# Substitutions in a minibinder against a lipoate–protein ligase

The target was lipoate–protein ligase from a Spirochaetaceae bacterium.

Target sequence: MRIETMGKPEGCKLLRVSVELSDPAGSDSLIGWISVRGDFFAVPEEGFEALGKSLSGVRVRDLAEVFETQARKLGIKTLGISGQALQSLIEGNFHGR

Starting minibinder: PSLLARMVNAIRNAVDDAVEKKEGPEITLILRGVKILANFESDDAEDFLENAAEFLREVLKDMGVDENSGGGEPFPLDAPDYPINQ

All structures and binding effects described here were computed, not measured.

## 1. I36F and E41M

Binder I36 rested against target V43, while binder E41 formed salt bridges with target R16 and R37. With I36F and E41M, predicted recognition deteriorated sharply. No reliable complex emerged, and the starting design remained the incumbent. Methionine cannot pair with arginine's charge, which may have contributed.

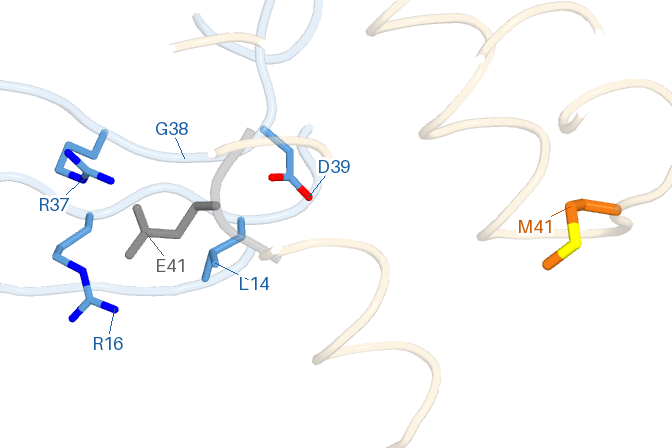
E41M overlaid on the incumbent's pose near target R16 and R37, with the old side chain gray, the new one orange and target residues blue. Only one of the repeated predictions is pictured each time, with dashes for its possible hydrogen bonds; the text follows the consensus of the predictions, so the two can differ.

## 2. F40L, F55H and D62Y

Binder F40 hydrogen-bonded to target G38 through the backbone, binder F55 covered target F41–V43 and K77–L79, and binder D62 paired with target K77. F40L, F55H and D62Y appeared to compromise modelled binding severely, leaving the binder's placement uncertain. A polar histidine on that largely hydrophobic patch and the removal of D62's charge were both plausible causes.

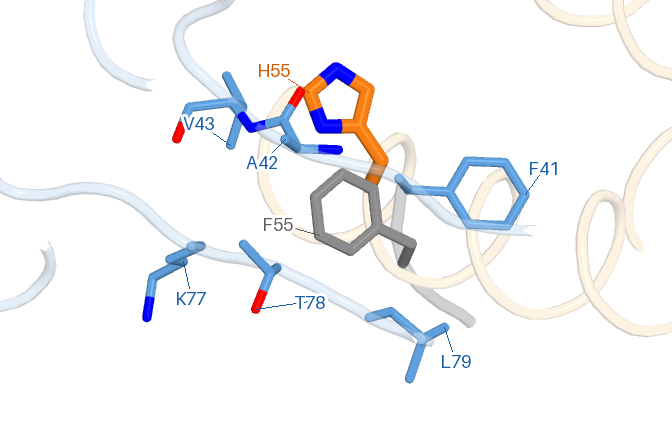
F55H overlaid on the incumbent's pose near target F41, V43 and L79.

## 3. A38E and F48M

Binder A38 and F48 both touched target F41, with the binder's F48 also reaching target D39. The predicted consequence of A38E and F48M was a large loss, with no dependable model of the complex. Placing a charge beside the target's ring while removing an aromatic partner may have spoiled the fit.

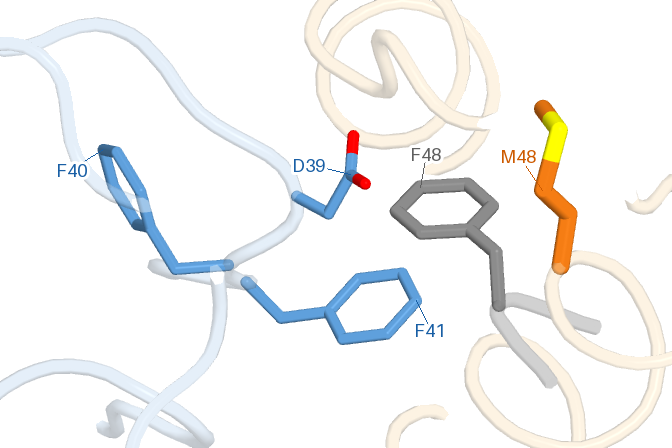
F48M beside target D39, F40 and F41.

## 4. I36M, N39L and F40R

Three strand residues changed: binder I36 touched target V43, binder N39 hydrogen-bonded to the backbones of target G38 and F40, and binder F40 bonded to target G38. I36M, N39L and F40R were a major predicted setback. The binder could not be placed reliably, so the cause stayed unclear.

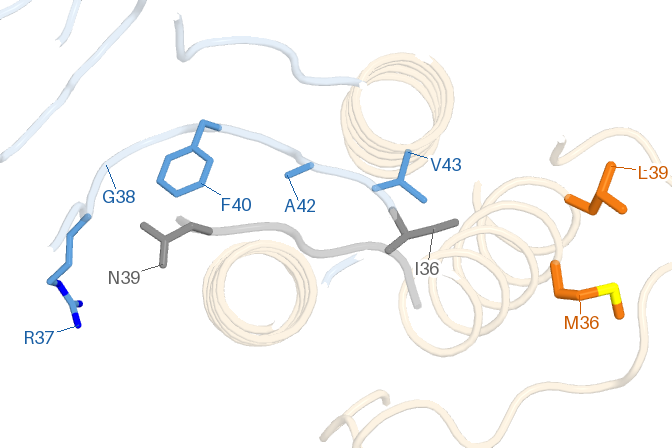
N39L and I36M overlaid on the incumbent's pose near target G38, F40 and V43.

## 5. A38Q and D62N

Binder A38 lay against target F41, and binder D62 formed a salt bridge with target K77. Once A38Q and D62N were made, predicted recognition fell steeply, and no trustworthy complex remained. Glutamine may have crowded the target's ring, and asparagine offered the lysine no countercharge.

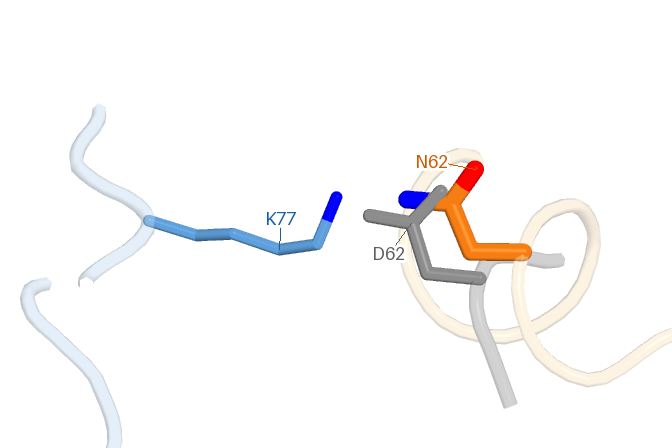
D62N beside target K77.

## 6. L37M, N51F and F55I

Binder L37 contacted target A42, E45 and F48, while binder N51 and F55 shared target F41 and L79. L37M, N51F and F55I appeared to weaken computed binding greatly, leaving the binding mode unresolved. All the new side chains were hydrophobic, suggesting that hydrophobicity without the proper shape was insufficient.

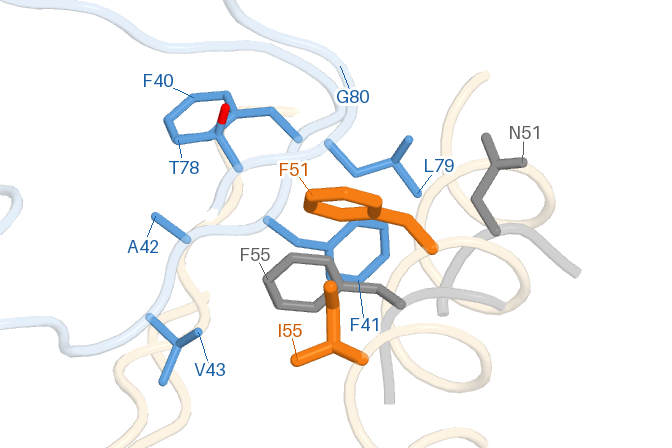
F55I and N51F overlaid on the incumbent's pose near target F41, V43 and L79.

## 7. I36F and E41Q

Binder I36 touched target V43, and binder E41 paired with target R16 and R37. For predicted complex formation, I36F and E41Q meant a clear loss. Binder F36 still met target V43, and binder Q41 hydrogen-bonded to target R16, but the salt bridges disappeared, as did the bond from binder G24 to target R37. The missing charge was a likely cause, though I36F was not tested alone.

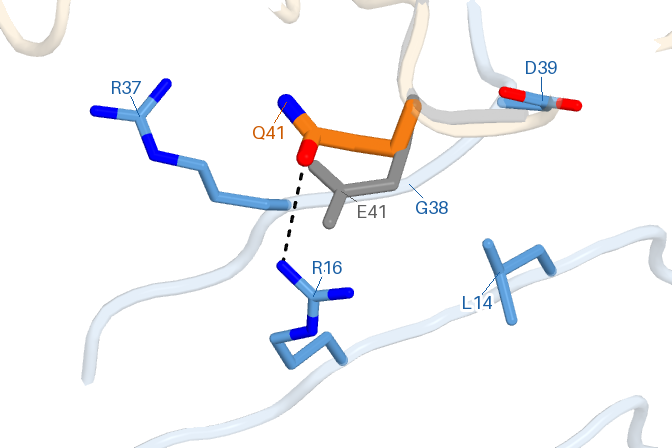
E41Q beside target R16, R37 and G38.

## 8. N39Q and E41D

Binder N39 bonded to target G38 and F40, while binder E41 engaged the target's R16 and R37. Introduced together, N39Q and E41D were roughly neutral for predicted binding, and the incumbent stayed. Binder Q39 kept its hydrogen bonds and also reached target R37. Binder D41 lost contact with target L14 but preserved the salt bridges, suggesting that charge mattered more here than length.

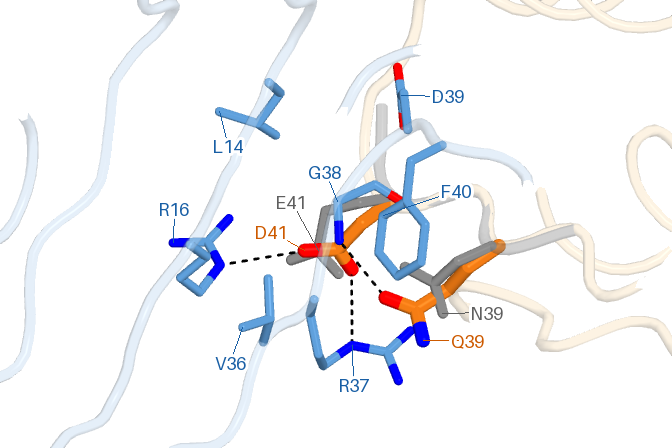
E41D and N39Q beside target R16, R37, G38 and F40.

## 9. F40Y and F48M

Binder F40 bonded to the backbone of target G38, and binder F48 lay against target D39 and F41. With F40Y and F48M, predicted recognition deteriorated greatly. Binder Y40 kept the backbone bond, but binder M48 lost target D39, and binder N51 lost target F41. Both variants containing F48M had fared badly, hinting that the ring supported this patch, although each carried another substitution.

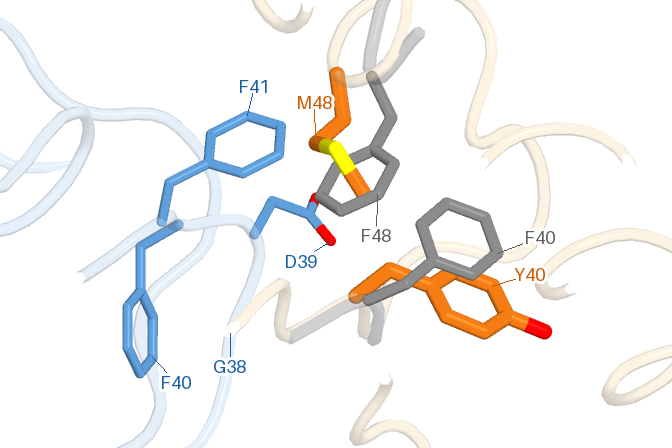
F48M and F40Y beside target G38, D39 and F41.

## 10. K35R, N39M and I84F

Binder K35 formed a salt bridge with target E46, binder N39 bonded to target G38 and F40, and binder I84, in a loop, had no persistent partner. K35R, N39M and I84F appeared to boost predicted binding, and this variant became the incumbent.

Binder R35 switched its salt bridge to target E45. Binder M39 gave up the bond to target G38 but touched target R37, and binder F84 settled against target V36, F48 and G52. Covering that additional hydrophobic surface was an attractive explanation, although the three substitutions were not separated.

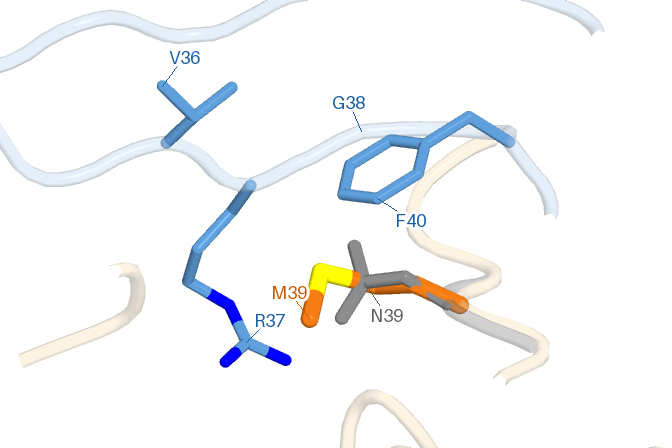
N39M beside target R37, G38 and F40.

## 11. A38W, M39S and N85E

Binder A38 touched target F41, binder M39 lay against target R37 and F40, and binder N85 grazed target S35. The computed consequence of A38W, M39S and N85E was a heavy loss. Binder S39 bonded to target G38 but lost R37, and binder E85 had no lasting contact. Binder W38 still met target F41, whereas binder N51 no longer did. As with glutamate and glutamine, a larger residue at position 38 may have lacked room.

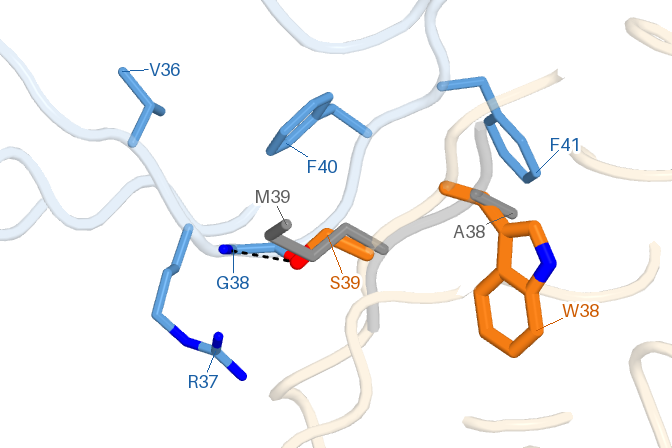
M39S and A38W beside target R37, G38, F40 and F41.

## 12. E41F, D47G and E54S

Binder E41 paired with target R16 and R37, binder D47 paired with target K13, and binder E54 brushed target L79. E41F, D47G and E54S were a severe setback for predicted binding, yielding no reliable complex. Removing acids from this basic region probably hurt, and glycine may also have loosened the binder's helix.

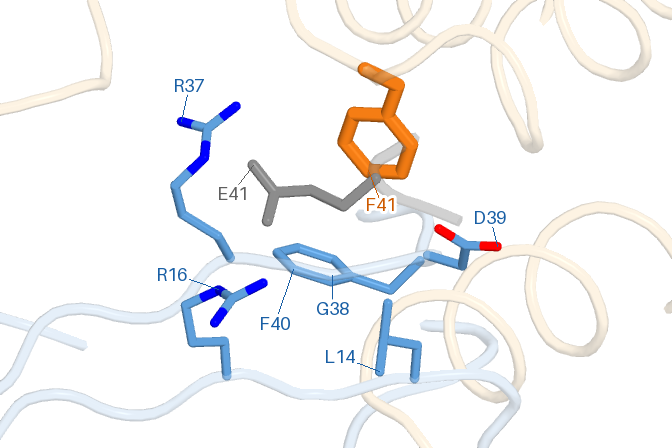
E41F overlaid on the incumbent's pose near target R16, R37 and G38.

## 13. P76T and P83S

Both prolines lay in a binder loop, where P76 had no regular partner and P83 touched target E49. After P76T and P83S, predicted recognition dropped sharply and the binder's position became uncertain. The contacts explained little, but proline restricts the backbone, so these residues may have helped position binder F84.

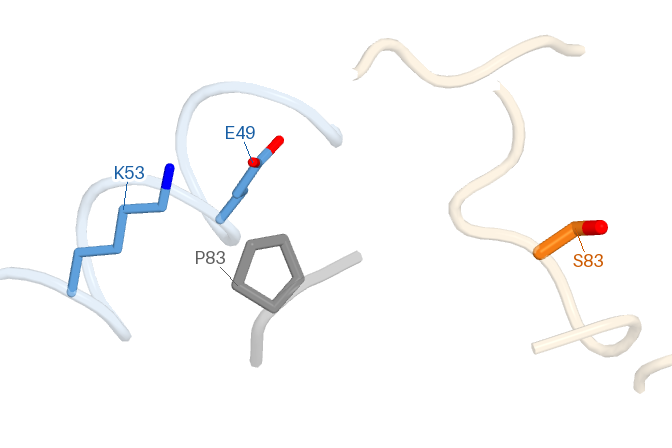
P83S overlaid on the incumbent's pose near target E49 and K53.

## 14. F40V, E41D and F48Y

Binder F40 contacted target G38 and D39, binder E41 paired with target R16 and R37, and binder F48 touched target D39 and F41. F40V, E41D and F48Y appeared to compromise modelled binding badly, giving no dependable complex. Since E41D had been tolerated in variant 8, suspicion fell mainly on the two phenylalanine substitutions.

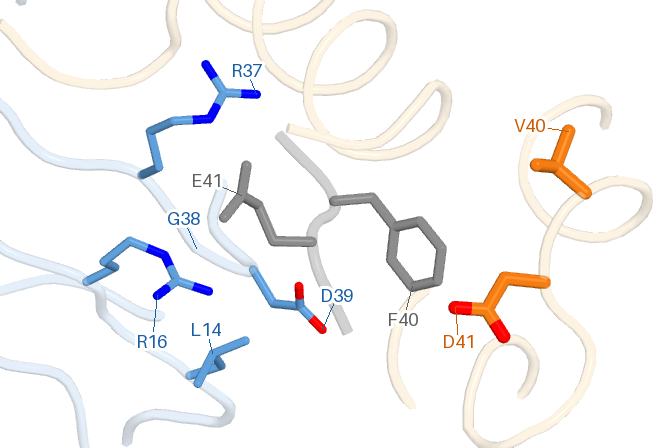
E41D and F40V overlaid on the incumbent's pose near target R16, R37, G38 and D39.

## 15. E23R and N51D

Binder E23, in a loop, had no consistent target contact, while binder N51, in a helix, touched target F41 and L79. The predicted consequence of E23R and N51D was a gain, making this variant the incumbent.

Binder D51 kept those contacts and added a salt bridge with target K13, while binder R23 remained unengaged. Adding charge with little change in shape plausibly outweighed the loss of the backbone bond between binder F40 and target G38, though an indirect effect of E23R could not be excluded.

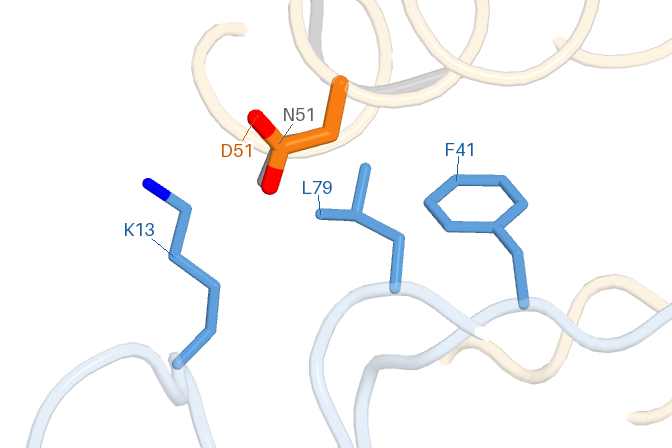
N51D beside target K13, F41 and L79.

## 16. M39Y and D47Y

Binder M39 lay against target F40, and binder D47 formed a salt bridge with target K13. M39Y and D47Y were about neutral for predicted binding, so the incumbent stayed. Binder Y39 also reached target R37, while binder Y47 touched target K13 without a salt bridge. Binder D51 may have supplied enough countercharge for that lysine.

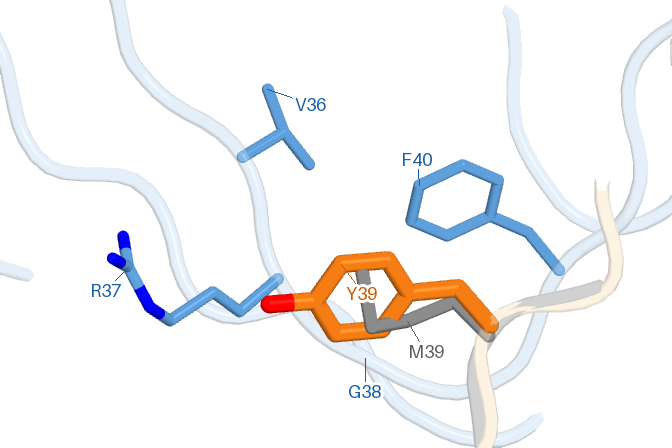
M39Y beside target R37, G38 and F40.

## The resulting design

Variant 15 was the best overall, carrying E23R, K35R, N39M, N51D and I84F. Its complex was modelled with confidence, and its predicted binding was far better than that of the starting design.

Final minibinder: PSLLARMVNAIRNAVDDAVEKKRGPEITLILRGVRILAMFESDDAEDFLEDAAEFLREVLKDMGVDENSGGGEPFPLDAPDYPFNQ

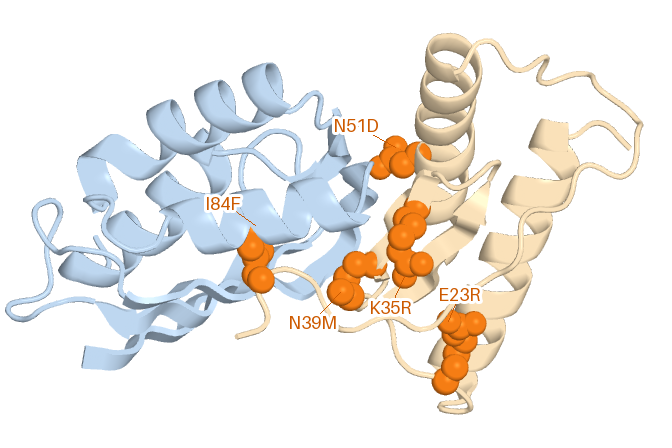
The final complex, with the target pale blue, the binder pale orange and the side chains that differ from the start as orange spheres.

## What the predictions favored

The predictions favored a binder strand paired with the target's backbone from G38 to E45, with hydrophobic binder I36 and L37 and a small A38. Binder F48 and F55 covered target F41, while binder F84, next to P83, extended the interface to target V36, F48 and G52. Binder position 39 was more permissive, accommodating asparagine, glutamine, methionine or tyrosine.

Complementary charges surrounded this core: an acid at binder position 41 for target R37, D51 for target K13, D62 for target K77, and R35 for target E45.

The predictions argued against enlarging binder A38, removing the charge at binder positions 41 or 62, or replacing binder F40, F48, F55 or the loop prolines P76 and P83. Because every variant combined substitutions, these position-by-position preferences remained inferences.